# Fitting a nanobody to a VapC family toxin

An isoleucine sits on a helix of this target, a Saprospirales VapC family toxin from a type II toxin-antitoxin system. Around it lie leucines, a phenylalanine, an asparagine and several charged side chains. That patch was the site for a nanobody, which a script mutated step by step, always starting from the best design so far, called the parent here. Every structure and binding verdict below comes from computation, with no experiment behind it.

Target sequence: MLIDSNIIIIASKLTNIGVLNYLKKREKALCASIVSKIEVLGYHQLKQVEKEFLNNFFNAIPILQLDAVVAEKAIELRQRKPLSLADSILAATALVNNLPLFTDNIKDYAGIKGLKLISVDDALSSS

Starting nanobody: EVQLVESGGGLVQAGGSLRLSCVASGIDLDDYAMAWYRQPPGNERDWVATIYDDYIRYADSVKGRFTVSRDNAKNTLYLQMNSLEPEDTATYYCWDGTDQIWGQGTLVTVSS

Backbone model:
């Protein structure tokens, strides 16, 4: 399961224990894009406790790289739909690696063929 | 089945202290992110604090006054509340976020 940058931010706030426990139960199947690591850890206003959490989080899971295959897919996606650079790389990474994408912004990725999405609402309502 | 039982509430004067307990059965607290919530009379439940592995975070309104801890041998989560204010009056709950079952909670009343 590929985790969106926003989900990682939500987890680092430590206020949404439903998300935290959903991720903890699936920690062996989690991965992230290098773009999410840059976007999240690169934020200039991170508090110390958030930074410690985020460093440990990214060190504990596979970090999928932006290689030429992912880059070509991201280019293709951006040509079809107005996607941010980070969102296009995330969607492309999920597609190339045949992974579901966990996001709180389902609508941003709507209409991308073959992309499997998991929402926060779906994750917290699964029992 | 999972059960969470809160205790340790009571009536205390402003500036006083209380220690709340949450005894868990059916889960190992060490394996879960756990939180304290409180529901002031006539209001919605508010997040108070989270403990997740070695990470602890507090709501700004309680930071520096409240401390979360756990005793894994007793499978018990604690909330030490110091420098209590009338605004801290609420029913306090612990929660694991996964079941939607809330316990009865424990009432804390802080008098001026």
């Amino acid at each position: 399961m590929l985790i969106d940058s926003n989900i990682i931010i939500i987890a680092s706030k430590l206020t949404n224990i439903g998300v935290l426990n959903y991720l903890k139960k699936r920690e062996k199947a989690l991965c992230a894009s290098i773009v999410s690591k840059i976007e999240v850890l690169g934020y200039h206003q991170l508090k110390q406790v958030e930074k410690e959490f985020l460093n440990n989080f990214f060190n504990a899971i596979p970090i999928l790289q932006l290689d030429a295959v992912v880059a070509e897919k991201a280019i293709e996606l951006r040509q079809r739909k107005p996607l941010s650079l980070a969102d296009s790389i995330l969607a492309a990474t999920a597609l190339v690696n045949n992974l579901p994408l966990f996001t709180d912004n389902i609508k941003d990725y709507a209409g991308i063929k073959g992309l499997k999405l998991i929402s926060v609402d779906d994750a917290l309502s699964s029992s | 089945e999972v059960q969470l039982v809160e205790s340790g509430g009571g009536l205390v004067q402003a500036g006083g202290s209380l220690r709340l307990s949450c005894v868990a059965s059916g889960i190992d607290l060490d394996d879960y992110a756990m939180a304290w919530y409180r529901q002031p009379p006539g209001n919605e439940r508010d997040w108070v604090a989270t403990i997740y592995d070695d990470y602890i975070r507090y709501a700004d309104s309680v930071k520096g006054r409240f401390t979360v801890s756990r005793d894994n041998a007793k499978n018990t989560l604690y909330l030490q509340m110091n420098s209590l204010e009338p605004e801290d009056t609420a029913t306090y709950y612990c929660w694991d976020g996964t079941d939607q079952i809330w316990g009865q909670g424990t009432l804390v009343t802080v008098s001026s």

Residues are numbered sequentially along each chain, without an antibody numbering scheme.

In the starting model, the isoleucine, I17, lay against the nanobody's A33, A35, T50 and W95. The backbones of nanobody residues A33 and D96 hydrogen-bonded to the target's N21. The CDR2 loop covered the target's L14, L20 and F53 and formed salt bridges with its K24 and E50.

## 1. Y32W, Y52S, W95I

With Y32W, Y52S and W95I together, predicted binding suffered badly. In the parent, Y32 of CDR1 rested on the target's N21, Y52 of CDR2 on its L20, K24 and F53, and W95 of CDR3 on its I17. The mutant could not be placed reliably, so its new contacts are unknown. Serine cannot cover the greasy surface that a tyrosine ring does, which makes Y52S a plausible culprit, but it was not tested alone.

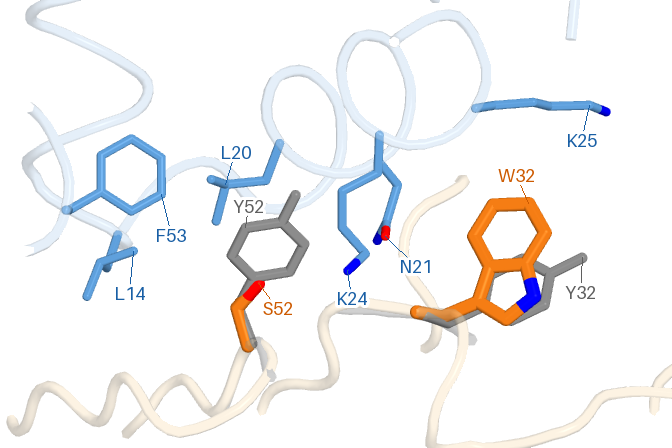
Y52S and Y32W near the target's L20, N21, K24 and F53, with old side chains in gray, new ones in orange and target residues in blue. Each close-up shows one of several predicted models, with close polar atoms joined by dashes; a bond that most other predictions lack is treated as absent in the text.

## 2. D31Y, D96V, G97S

The mutant carrying D31Y, D96V and G97S was classed by the prediction as strongly affinity-reducing. The nanobody's D31 had only grazed the target's K24, and G97 its I17 and G18, while D96 held a backbone hydrogen bond to N21. No dependable complex emerged. Valine can still make backbone bonds, but its branching, or a side chain replacing the neighboring glycine, may have reshaped CDR3.

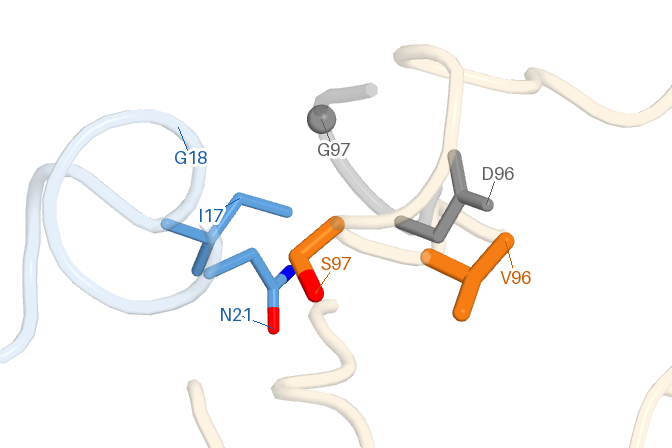
G97S and D96V, overlaid on the parent's pose, beside the target's I17, G18 and N21.

## 3. D31G, A33D, D96N

In terms of binding the target, D31G, A33D and D96N were predicted to make the nanobody far inferior to the parent. A33 in CDR1 had nestled against the target's I17 and L20 while bonding to N21, and the model found no convincing arrangement for the mutant. Burying an aspartate against hydrocarbon is costly, so A33D is the natural suspect, though the changes at 31 and 96 could have contributed.

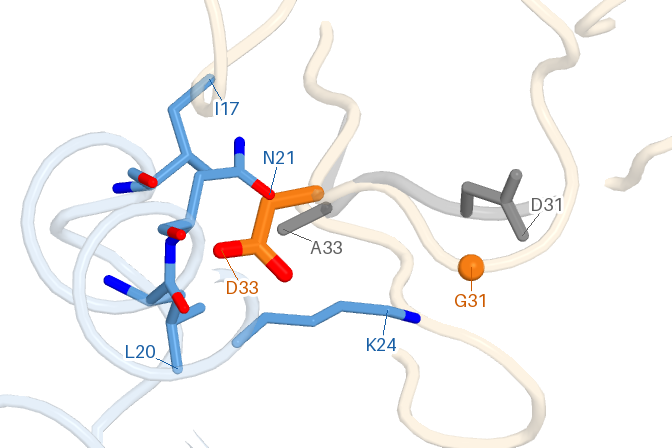
A33D and D31G, superimposed on the parent's pose, with the target's I17, L20, N21 and K24.

## 4. A35P, R57T, D96N

The modelled binding of the A35P, R57T, D96N mutant paralleled the parent's. Proline at 35 kept alanine's contact with the target's I17, and N96 kept the backbone bond to its N21. Threonine at 57, in CDR2, still touched the target's L14 but gave up arginine's interactions with K13 and E50, along with its uncomfortable proximity to the positive K47. Gains and losses may have cancelled. The starting design remained the parent.

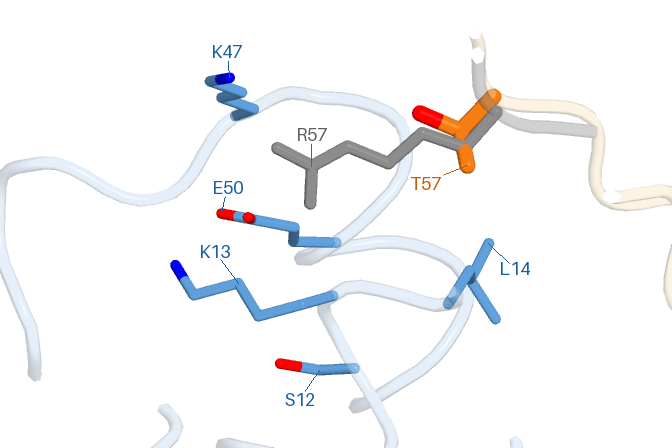
R57T among the target's K13, L14, K47 and E50.

## 5. R57A

By the model's reckoning, the R57A mutant was a stronger binder than the parent. The arginine had looked useful, with a salt bridge to the target's E50 and a hydrogen bond to the backbone of its K13. Alanine retained only the contact with L14. Perhaps holding a long, positive side chain near the target's K47 cost more than those bonds repaid. Threonine had also removed that charge, but its companion mutations could have masked a benefit. R57A was carried forward.

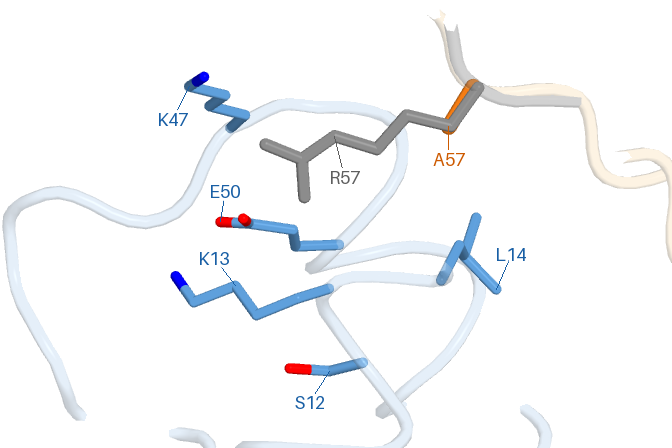
R57A with the target's K13, L14, K47 and E50.

## 6. D30Y, D53Q, G97N

Introducing D30Y, D53Q and G97N gave much looser predicted binding. The nanobody's D30 and G97 had been at the fringe of the interface, whereas D53 in CDR2 formed a salt bridge with the target's K24. Neutral glutamine cannot reproduce that charge pairing, and asparagine adds bulk where glycine had none. With no trustworthy model of the complex, these explanations could not be separated.

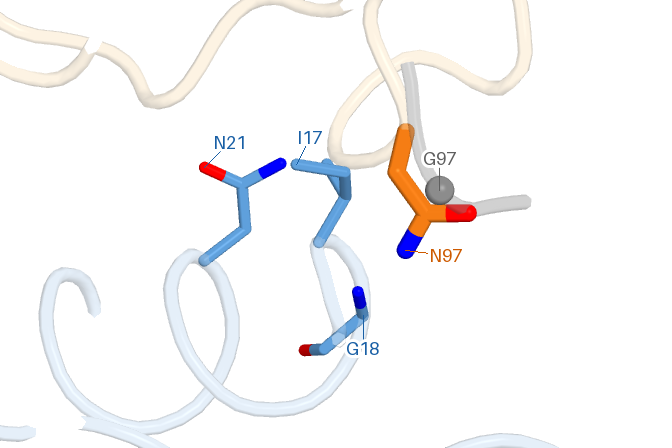
G97N next to the target's I17, G18 and N21.

## 7. G97L

With G97L alone, computed binding suffered severely. This CDR3 glycine had merely brushed the target's I17 and G18, yet leucine left the nanobody without a credible docked position. There may be no room for a side chain, or the loop may need a backbone shape that glycine adopts most easily. Either would fit the mutants containing G97S and G97N. A residue can matter while making hardly any contact.

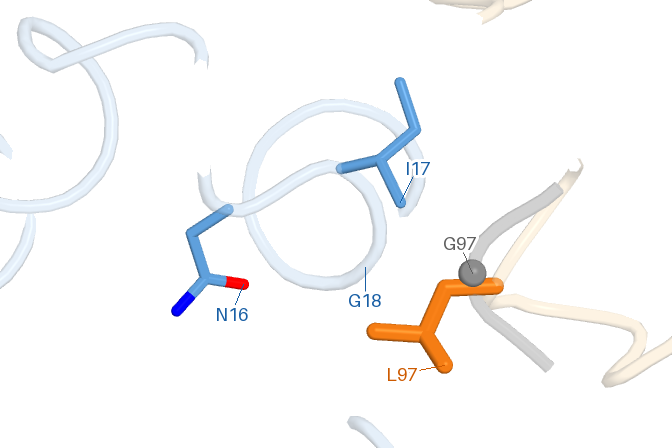
G97L beside the target's N16, I17 and G18.

## 8. A33L, A57N, Q100G

The combination of A33L, A57N and Q100G fell into the strongly affinity-reducing class of predictions. In the parent, A33 met the target's I17 and L20, A57 met its L14, and Q100 of CDR3 made no lasting contact. The mutant's placement was too uncertain to read. Leucine has suitable chemistry for the surface facing position 33 but may be too long, although the other mutations cannot be cleared.

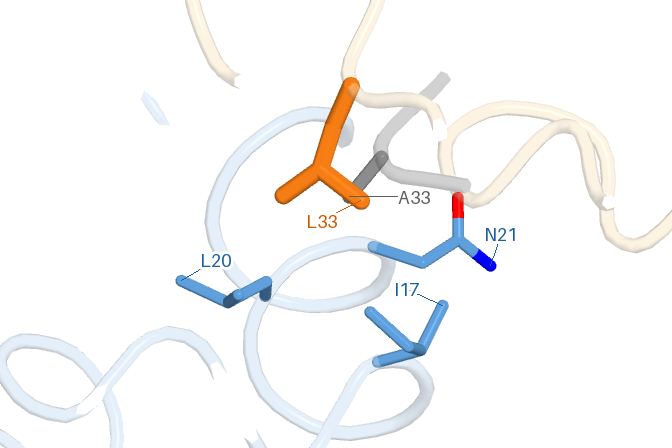
A33L facing the target's I17, L20 and N21.

## 9. Y32F, A33V, Y55V

For binding the target, Y32F, A33V and Y55V were predicted to make the nanobody superior to the parent. V33 preserved alanine's contacts and backbone bond, and also leaned on the target's N21. F32 lost tyrosine's contact with N21 but stayed against K25. In CDR2, V55 remained on the target's E52 and F53 while giving up L14 and a hydrogen bond to N56. The nanobody's framework residue Y37 also came to rest on I17.

A snugger fit around the target's helix is a reasonable reading, but no single mutation can claim the credit. All three entered the new parent.

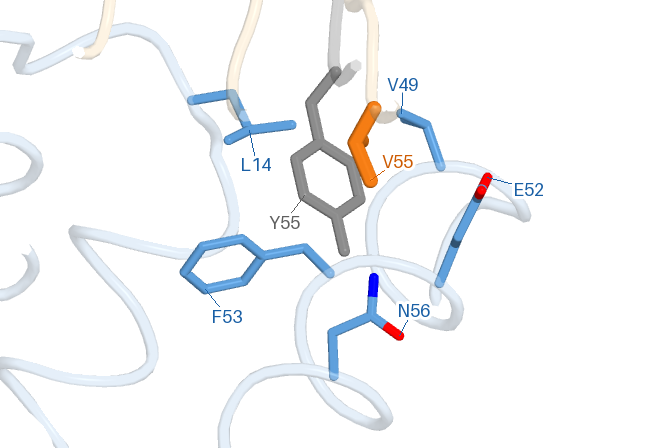
Y55V with the target's L14, E52, F53 and N56.

## 10. V33F

The V33F mutant underperformed the parent by a wide margin in predicted binding. Phenylalanine reached the same target residues as valine, I17, L20 and N21, and kept the backbone bond. Its neighbors changed, however: the nanobody's Y52 came off the target's L20 and F53, and Y37 came off I17. They made hydrogen bonds instead, to the target's K24 and T15 backbone respectively, and F32 gained contact with N21. The ring seems to have wedged apart hydrophobic contacts that these additions could not replace.

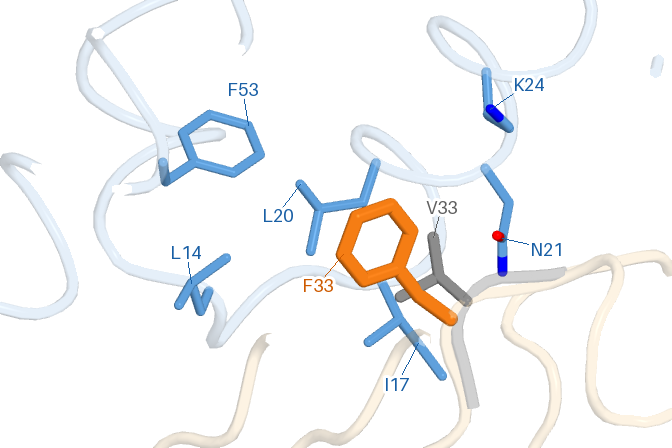
V33F among the target's I17, L20, N21, K24 and F53.

## 11. D31P, D54Q, A57S

As the model saw it, the D31P, D54Q, A57S mutant was a far weaker binder than the parent. D31 and D54 had only skimmed the target's K24 and E52 respectively, and A57 had rested on its L14. No reliable complex was obtained, and such modest contacts do not explain so large a drop. Proline might have distorted CDR1, or serine might suit the leucine less well than alanine did.

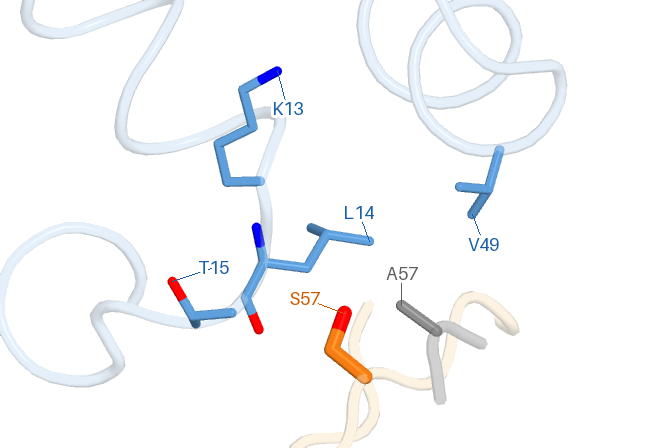
A57S near the target's K13, L14, T15 and V49.

## 12. Q100N

Introducing Q100N left predicted binding steady. Neither glutamine nor the shorter asparagine made persistent contact with the target from this CDR3 position, so exchanging one amide for another had little to disturb. The parent was kept.

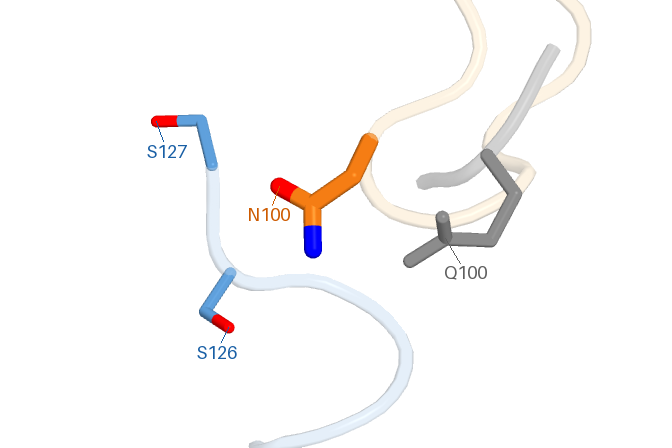
Q100N with the target's S126 and S127.

## 13. V33L, V55G, G97F

With V33L, V55G and G97F, modelled binding suffered heavily. The mutant found no convincing position on the target, and each mutation offers a possible reason. Leucine lengthened the side chain facing the target's I17 and L20, glycine removed the one lying on its E52 and F53, and phenylalanine put a ring at position 97, where leucine alone had been very damaging.

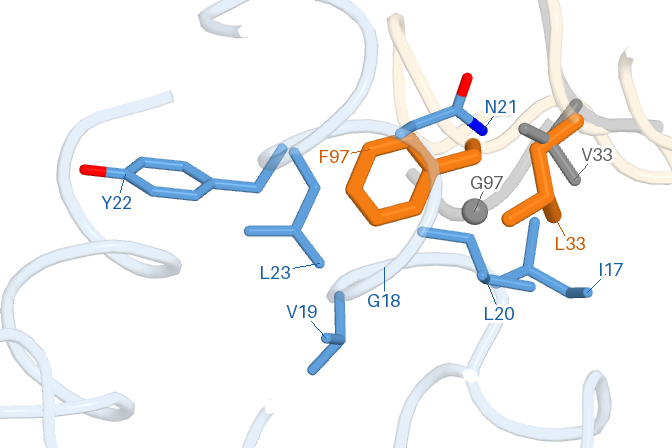
V33L and G97F, laid onto the parent's pose, along the target's I17, G18, L20 and N21.

## 14. D54N

The D54N mutant was classed as affinity-neutral in the computation. This CDR2 aspartate had been in marginal contact with the target's E52, and asparagine made no consistent contact at all. Elsewhere, the nanobody's A57 picked up the target's V49, while Y37 slipped off I17. Removing a negative charge near a glutamate might sound helpful, but the pair was probably too loosely associated to matter. D54 stayed.

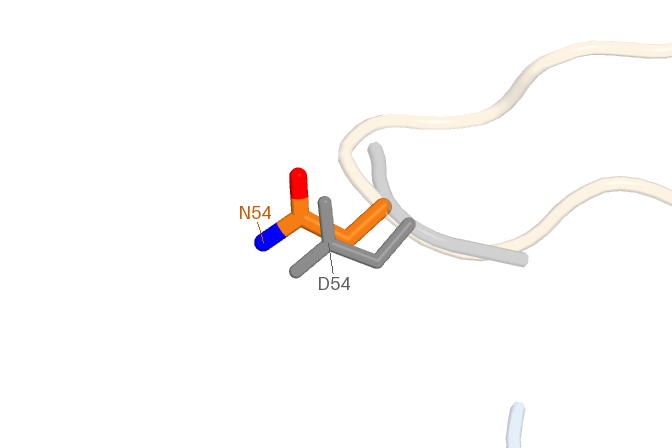
D54N, with no target residue close enough to be drawn.

## 15. T50S

In terms of binding the target, T50S was expected to make the nanobody inferior to the parent. Serine at this CDR2 position maintained the hydrogen bond to the backbone of the target's L14 and still touched that residue. Without threonine's methyl group, though, it no longer reached I17, and the nanobody's Y37 lost I17 too. Threonine apparently did two jobs, bonding through its hydroxyl and filling space with its methyl.

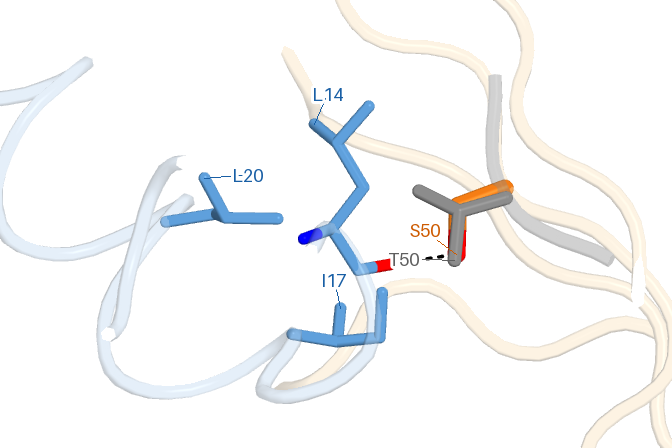
T50S beside the target's L14, I17 and L20.

## 16. W95Y, D96N, Q100N

The W95Y, D96N, Q100N mutant outperformed the parent in predicted binding. By this stage the nanobody's W95 only glanced off the target's I17, whereas Y95 sat against it. N96 preserved the backbone bond to the target's N21, N100 made no stable contact, and A57 gained the target's V49.

Q100N had been neutral alone, and D96N had appeared in a neutral combination. That points toward the tyrosine fitting better, though W95Y was never isolated. All three mutations were kept.

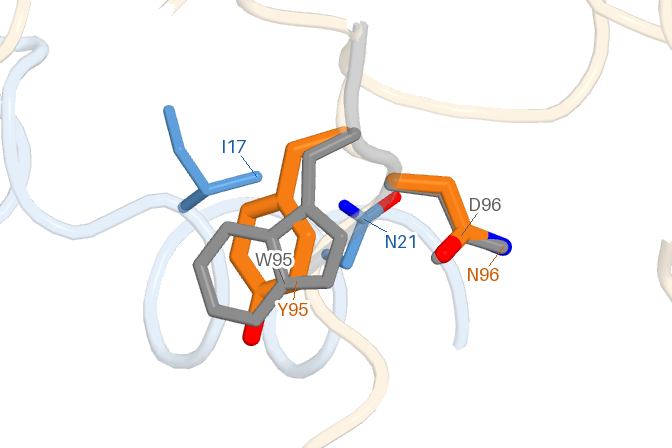
D96N and W95Y with the target's I17 and N21.

## The resulting design

Mutant 16 was the best overall, with a confidently modelled interface and far better predicted binding than the start. It carried Y32F, A33V, Y55V, R57A, W95Y, D96N and Q100N.

Final nanobody: EVQLVESGGGLVQAGGSLRLSCVASGIDLDDFVMAWYRQPPGNERDWVATIYDDVIAYADSVKGRFTVSRDNAKNTLYLQMNSLEPEDTATYYCYNGTDNIWGQGTLVTVSS

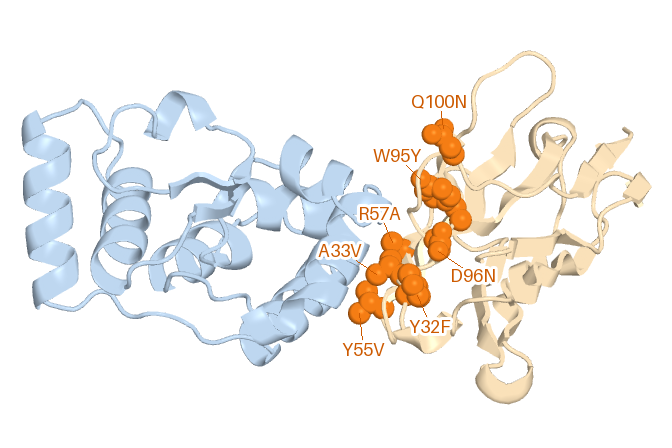
The whole final complex, with the target in pale blue, the nanobody in pale orange and side chains that differ from the start as orange spheres.

## What this target wants

The predictions favor a close, largely hydrophobic fit around the target's I17, supplied by the nanobody's V33, A35, Y37, T50 and Y95. Position 33 suits a compact nonpolar side chain, and position 50 suits threonine, with both its hydroxyl and its methyl. The backbones at 33 and 96 hydrogen-bonded to the target's N21 in the best models.

Around that core, the favored design has an aromatic Y52 on the target's L20 and F53, a valine at 55 on its E52 and F53, and a small, uncharged A57 on its L14 and V49. The nanobody's F32 and W47 cover the target's K25 and T15, and an acidic D53 pairs with its K24. Support for Y52 and D53 rests on their contacts and on combined mutants only. Conservative swaps at nanobody positions 54 and 100 made little difference.

The predictions argue against a large ring at 33, arginine at 57 near the target's K47, and trimming T50 to serine. Leucine or aspartate at 33 is also suspect. Glycine is best left at 97, since every mutant that replaced it was predicted to bind far worse.